# Tuning a nanobody against a bacterial nucleotidyl transferase domain

The target was a bacterial polymerase nucleotidyl transferase domain-containing protein, and the binder was a nanobody. All structures and outcomes here were predicted by computer, not measured in the lab.

Target: MVEGVLTMQEKELKIIERFKNLVSQKVKIYELRIFGSRVRGNATEESDLDVFLVVYRLDHSTEKYISDCAWEAGFPEDIIIIPVTISLDTLRNSPIRESVFIKNVYREGIAV

Starting nanobody: EVQLVESGGGLVQAGGSLRLSCVASGIIYSSPIMAWYRQPPGNERDWVATIYGRGTGYADSVKGRFTVSRDNAKNTLYLQMNSLEPEDTATYYCWDARDNIWGQGTLVTVSS

Modelled complex:
């Protein structure tokens, strides 16, 4: 049981670390968290890998780069990484900070 | 410059349905976080639903009745509203987290 769970999370962590490293080459990251079904324990092998990503500056080009990094990191492992990105300013200064979505990401998500 | 334009609001009887659309001008076809908010008359703007990556989240008051979705090829965010109640009367706003921008809103009035 423990080894099986660690093996699954270990593979996912390796993939996320590669994703984080690729993004960091051009984008300054404030925080990255894994969330969603893979954290809640009800994921399957085909489940998406949901990643909450807080960056200092976000625009169209930065978002596209992050998406490309997600594809690059996930494709070799046949895993779909879904980056859910927000700027730190928006996280702090918009109504989303009080949403159930954000509360759940911080309550249940795993910082990487 | 990106603009969000909501449409589909109107007057509907309780128990009825409406589908709201939010069309993004510019290049927002793959924004990772978009949301619907609503502002009832004389009240604060409340969160309704968020779409993030391939996942969704809903306020308790609309769960089971409302469905958020998007069509990235059309740069359009949707809100399907079923089993409408008078308490759903509000101006509905589309929001995009990448640029922290809002649409102009579309009014939904639900009569008893």

Numbering runs sequentially along each chain, with no antibody scheme.

In the starting model, CDR1 lay against the target's His60, Glu63, Val84 and Thr85. CDR2 reached the target's Phe35, Phe101 and Asp48, while CDR3 stretched from its Leu58 to its Ile96. The nanobody's framework residues Tyr37, Trp47 and Trp102 covered the target's Pro95, Ile96, Ser99 and Val100. Each step was compared with the parent sequence, meaning the best design up to that point.

## 1. R54I/N100Q

With R54I/N100Q in place, the nanobody was predicted to underperform the parent sequence. Its Arg54 had formed a salt bridge with the target's Asp48, and its Asn100 had rested on the target's Thr90. Isoleucine cannot pair with an acid, which may have mattered, but the variant's placement was too uncertain to tell.

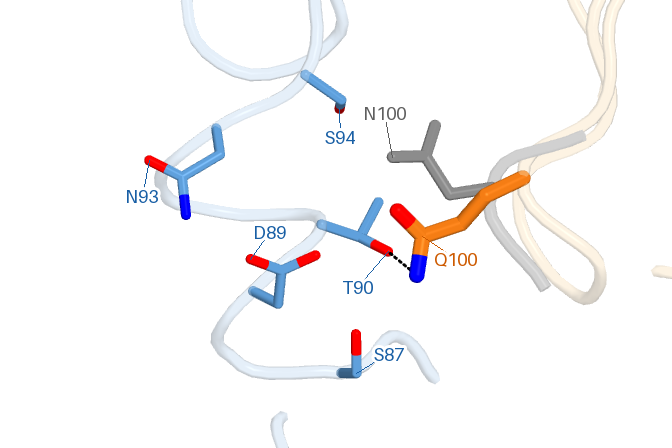
N100Q near the target's Thr90 and Asn93, with the old side chain gray, the new one orange and target residues blue. In every panel, a dashed line is a polar contact in that particular model; the discussion ignores those that don't recur across predictions.

## 2. I33Y/Y52L/R54Y

Next to the parent sequence, I33Y/Y52L/R54Y bound worse in the model, with no reliable pose. The substitutions put a bulky ring where Ile33 had met the target's Val84, removed the ring facing its Phe35 and Phe101, and took away Asp48's charged partner. Any of these could have been responsible.

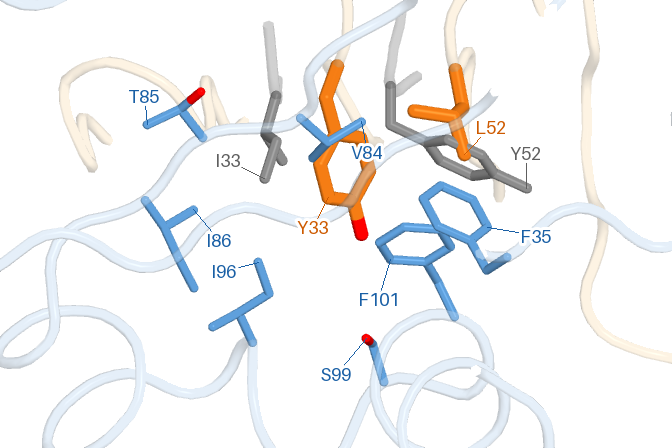
I33Y and Y52L beside the target's Val84, Phe35 and Phe101.

## 3. G53N/D99E

G53N/D99E came next, and gave a looser predicted binder. The nanobody's Gly53 had only grazed the target's Ile82 and Val84, and its Asp99 had no lasting contact. Those contacts did not explain the result, and the variant could not be placed with confidence.

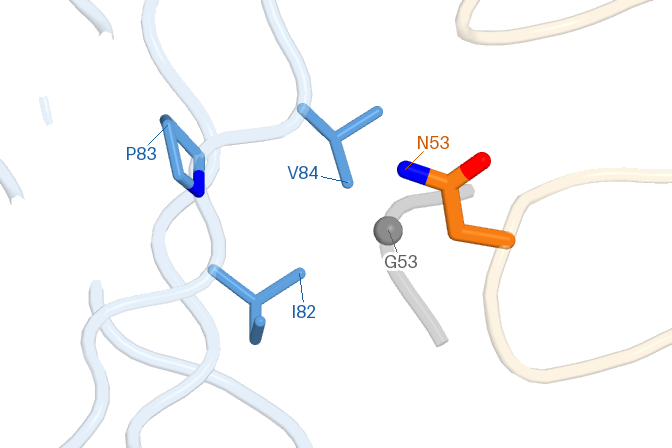
G53N near the target's Ile82, Pro83 and Val84.

## 4. R54S/D99W

R54S/D99W looked like a step backward in the prediction, and its pose was uncertain. Serine lacks both the charge and the reach that let Arg54 engage the target's Asp48 and Ile82. That was a plausible cost, though the large new tryptophan could also have interfered.

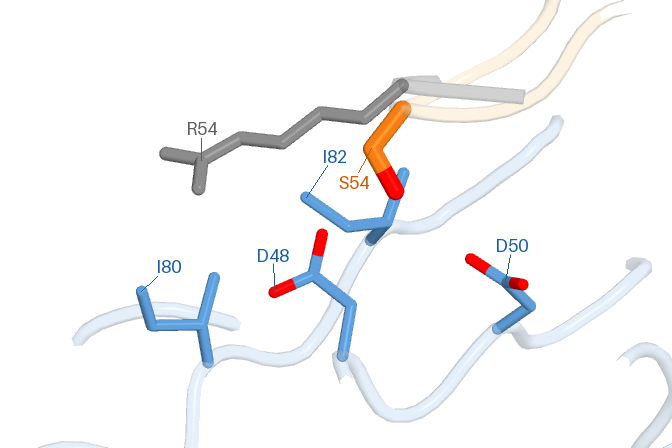
R54S near the target's Asp48 and Ile82, with the variant laid onto the earlier pose.

## 5. I27L/Y52L/G53A

I27L/Y52L/G53A appeared to compromise predicted binding, leaving no dependable pose. Leucine was a mild replacement for Ile27, which had touched the target's His60. Losing Tyr52's ring against the target's phenylalanines seemed a likelier cause, although alanine also restricts the backbone more than glycine does.

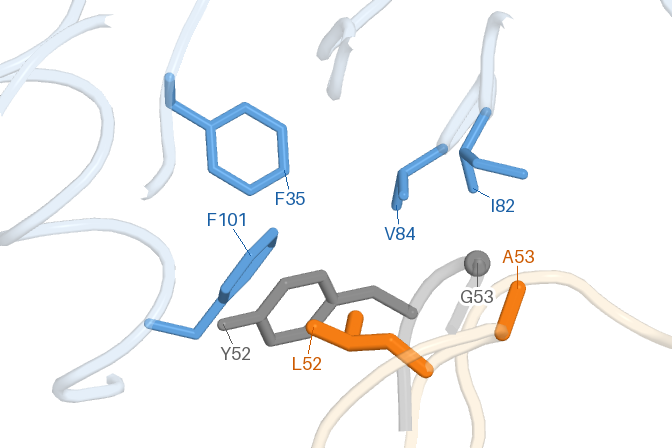
Y52L and G53A near the target's Phe35, Ile82, Val84 and Phe101.

## 6. R54Q/A97T

Swapping in R54Q/A97T left a weaker predicted binder with no clear placement. Glutamine can hydrogen-bond but cannot form a salt bridge with the target's Asp48. Threonine, meanwhile, added bulk and polarity where Ala97 had met the target's Ile86.

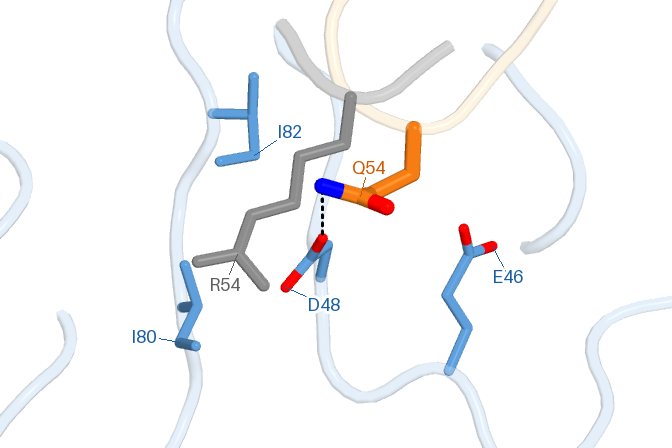
R54Q near the target's Asp48 and Ile82.

## 7. I33P/Y52H

With I33P/Y52H, the nanobody fell short of the parent sequence in the model, and its pose was unresolved. Proline may have distorted the backbone facing the target's Val84. Histidine kept a ring at position 52, but a smaller, more polar one, perhaps less suited to the target's Phe35 and Phe101.

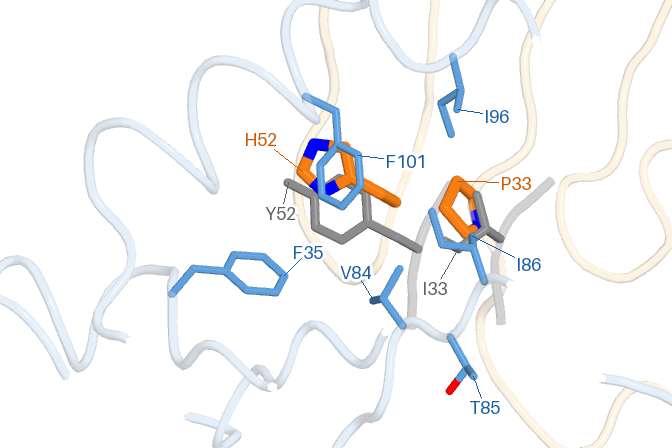
I33P and Y52H beside the target's Val84, Phe35 and Phe101.

## 8. Y52L/N100L

Compared with the parent sequence, Y52L/N100L was predicted to bind worse and again lacked a trustworthy pose. Leucine is hydrophobic but has no flat face to offer the target's phenylalanines. The second leucine replaced a polar neighbor of the target's Thr90, so the blame could not be divided.

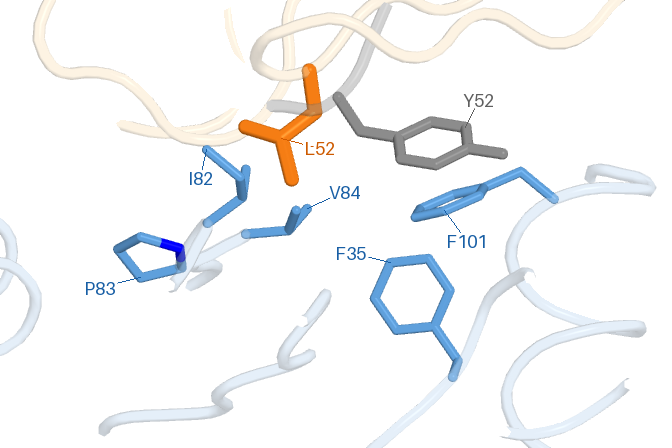
Y52L near the target's Phe35 and Phe101, with the variant laid onto the earlier pose.

## 9. I33V/N100E

The next variant, I33V/N100E, came out as a looser binder in the calculation. Valine trimmed one carbon from the side chain touching the target's Val84, and glutamate brought a charge to the position facing its Thr90. With no firm pose, neither effect could be checked.

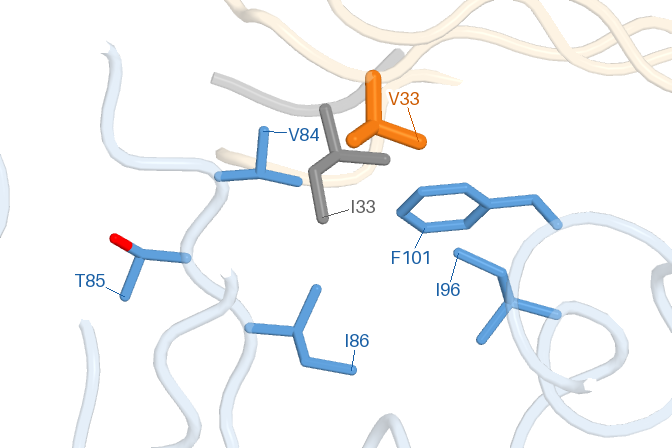
I33V near the target's Val84 and Ile86.

## 10. I33T/Y52N

I33T/Y52N looked like a predicted setback, with its placement in doubt. Both substitutions put smaller, polar side chains where the nanobody had met the target's Val84, Phe35 and Phe101, probably a poor match for such a greasy surface.

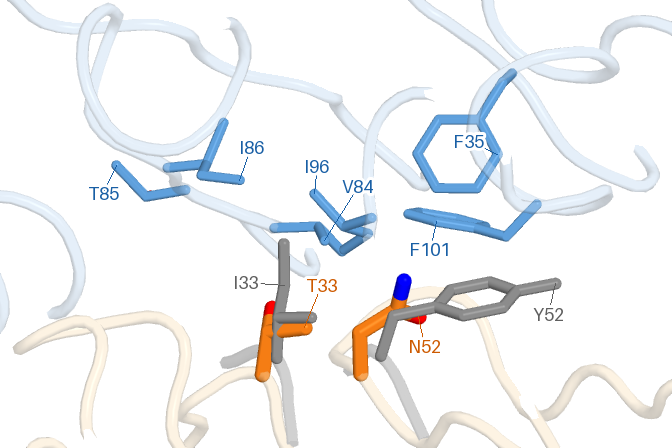
I33T and Y52N near the target's Val84, Phe35 and Phe101, with the variant laid onto the earlier pose.

## 11. T50W/W95D

In the model, T50W/W95D appeared to hurt binding and yielded no convincing pose. The nanobody's Trp95 had covered the target's Thr90, Ser94 and Ile96, where a short, charged aspartate would likely fit badly. The new tryptophan, at a position with no regular target contact, may also have caused crowding. Like the variants before it, this one was dropped.

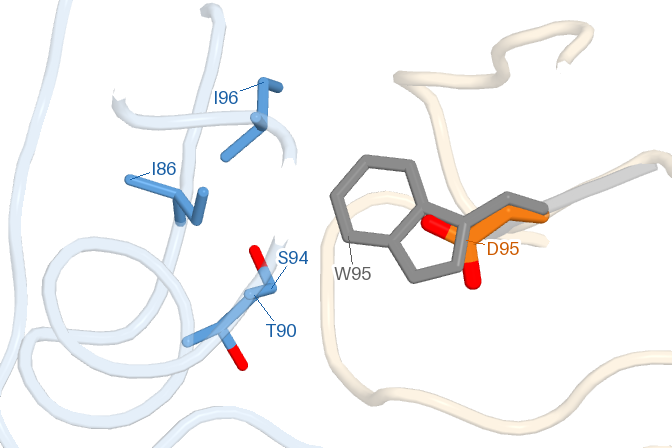
W95D near the target's Thr90, Ser94 and Ile96, with the variant laid onto the earlier pose.

## 12. I27Y/P32S

Introducing I27Y/P32S made the nanobody a much stronger predicted binder, and this became the parent sequence. Tyr27 lay against the target's His60, as isoleucine had. Pro32 had simply rested on the target's Glu63, Val84 and Thr85, whereas Ser32 hydrogen-bonded to Glu63 through both side chain and backbone. Proline has no backbone NH to donate.

The nanobody's Ser31 also bonded to Glu63, and its Tyr29 settled against Glu63 and Lys64. Surrounding the acid with donors plausibly drove the gain, though neither substitution was tested alone.

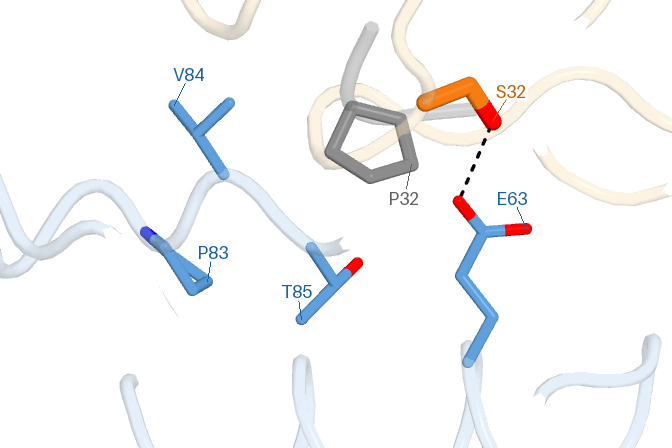
P32S beside the target's Glu63, Val84 and Thr85.

## 13. S32A/Y52G

Carrying S32A/Y52G, the nanobody was predicted to perform far below the new parent sequence and lost its well-defined pose. Alanine removed the hydroxyl that had bonded to the target's Glu63. Glycine removed the ring that by now touched the target's Phe35, Val84 and Phe101. Either loss could have been costly, and neither substitution was kept.

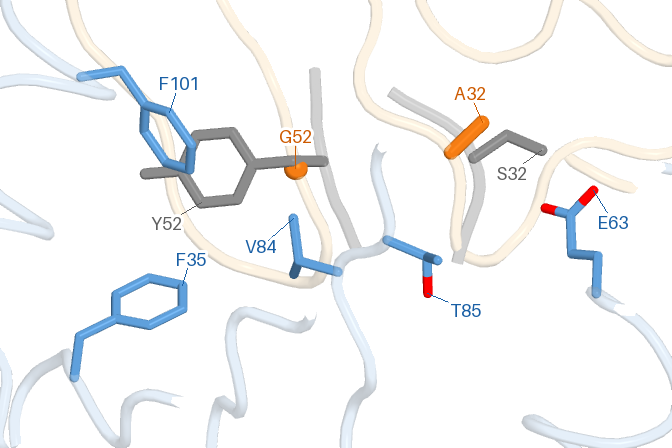
Y52G and S32A near the target's Phe35, Phe101 and Glu63.

## 14. S30I/G57D

Against the parent sequence, S30I/G57D bound better in the model and was carried forward. Gly57 had made no consistent contact, but Asp57 sat against the target's Phe101 and hydrogen-bonded to its backbone, a plausible source of the gain. Ser30 had brushed the target's Pro83, while Ile30 found no stable partner.

CDR1's other contacts shifted too. The nanobody's Ile28 replaced Tyr27 on the target's His60, and its Ser32 bonded to Thr85's backbone. Its Ser31 let go of Glu63 and Pro83.

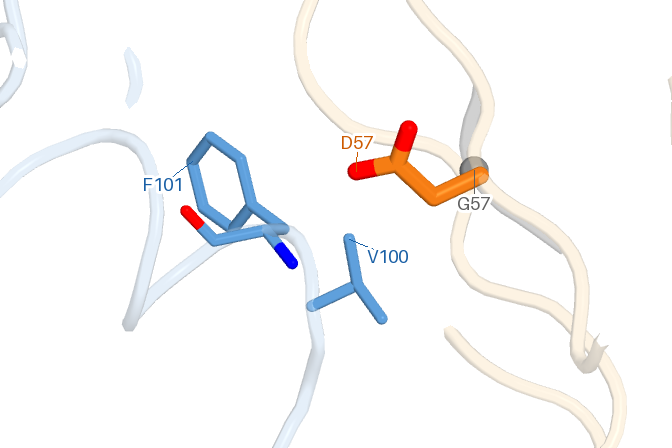
G57D beside the target's Val100 and Phe101.

## 15. Y29S/I30S

Y29S/I30S followed, and gave a looser predicted binder that was set aside. Tyr29 had lain across the target's His60, Glu63 and Lys64, hydrogen-bonding to the backbone of His60 and Lys64. Ser29 only skimmed Glu63, and Ser30 only skimmed Pro83.

The nanobody's Tyr27 and Ser31 regained their earlier contacts, while its Ile28, Ser32 and Arg98 each lost one. Uncovering the target's helix seemed the likeliest cost.

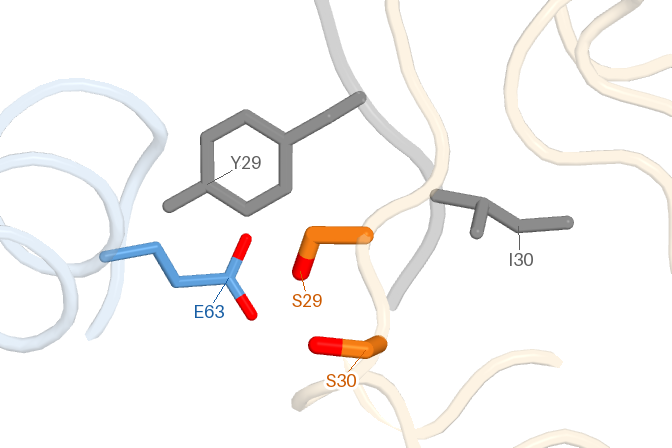
Y29S and I30S, with the target's Glu63 shown and the old binder laid onto the new pose.

## 16. Y29F/S32T/T56S

Y29F/S32T/T56S looked like an improvement in predicted binding and was kept. Phe29 still covered the target's His60, Glu63 and Lys64 without tyrosine's hydrogen bonds, suggesting that the ring mattered more than the hydroxyl. Thr32 preserved both bonds to Glu63 but not the one to Thr85. Position 56 had no persistent contact before or after.

The nanobody's Ile30 now reached the target's Ile82, and its Ser31 returned to Glu63 and Pro83. Its Ile28 left His60, and its Arg54 left Ile82. No single substitution could be credited.

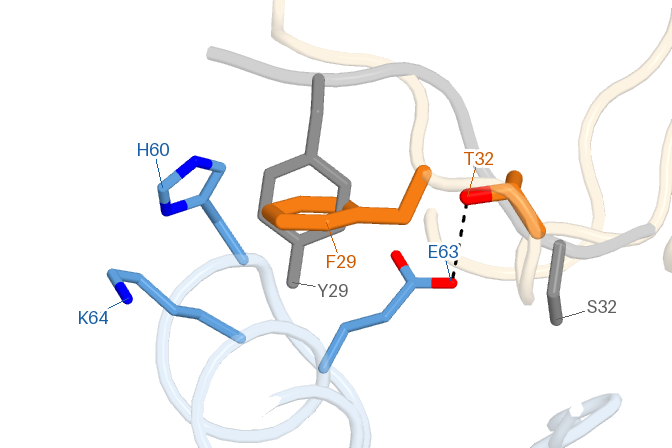
Y29F and S32T near the target's His60, Glu63 and Lys64, with the old binder laid onto the new pose.

## What this target wants

The best design came from step 16 and carried I27Y/Y29F/S30I/P32T/T56S/G57D relative to the start. It was predicted to bind far better than the starting nanobody, with a confidently modelled interface.

Final nanobody: EVQLVESGGGLVQAGGSLRLSCVASGYIFISTIMAWYRQPPGNERDWVATIYGRGSDYADSVKGRFTVSRDNAKNTLYLQMNSLEPEDTATYYCWDARDNIWGQGTLVTVSS

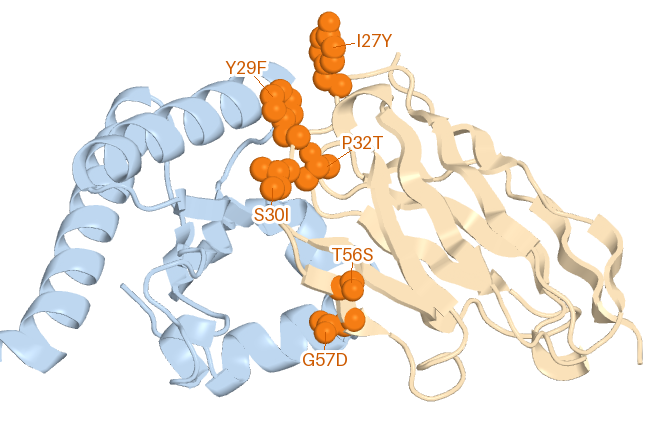
The final complex, with the target pale blue, the nanobody pale orange and side chains that differ from the start as orange spheres.

The predictions favored surrounding the target's Glu63 with partners: hydrogen bonds from the nanobody's Ser31 and a serine or threonine at 32, plus a salt bridge from its Arg98. Ser31 also bonded to the target's Thr85 through its backbone. An aromatic ring at binder position 29 suited the helix bearing His60 and Lys64.

The target's hydrophobic surface appeared to prefer binder Ile33 on Val84 and Ile86, Tyr52 on Phe35 and Phe101, and Trp95 on Thr90 and Ile96, with the framework aromatics covering Pro95 and Val100. The favored designs also paired binder Arg54 with the target's Asp48, and binder Asp57 with its Phe101 backbone.

The predictions argued against proline at binder position 32, shrinking the rings at 29, 52 or 95, and removing the charge at 54. Every variant that replaced Ile33 or Asn100 also fared worse. Because substitutions always came in groups, each of these preferences remains an inference.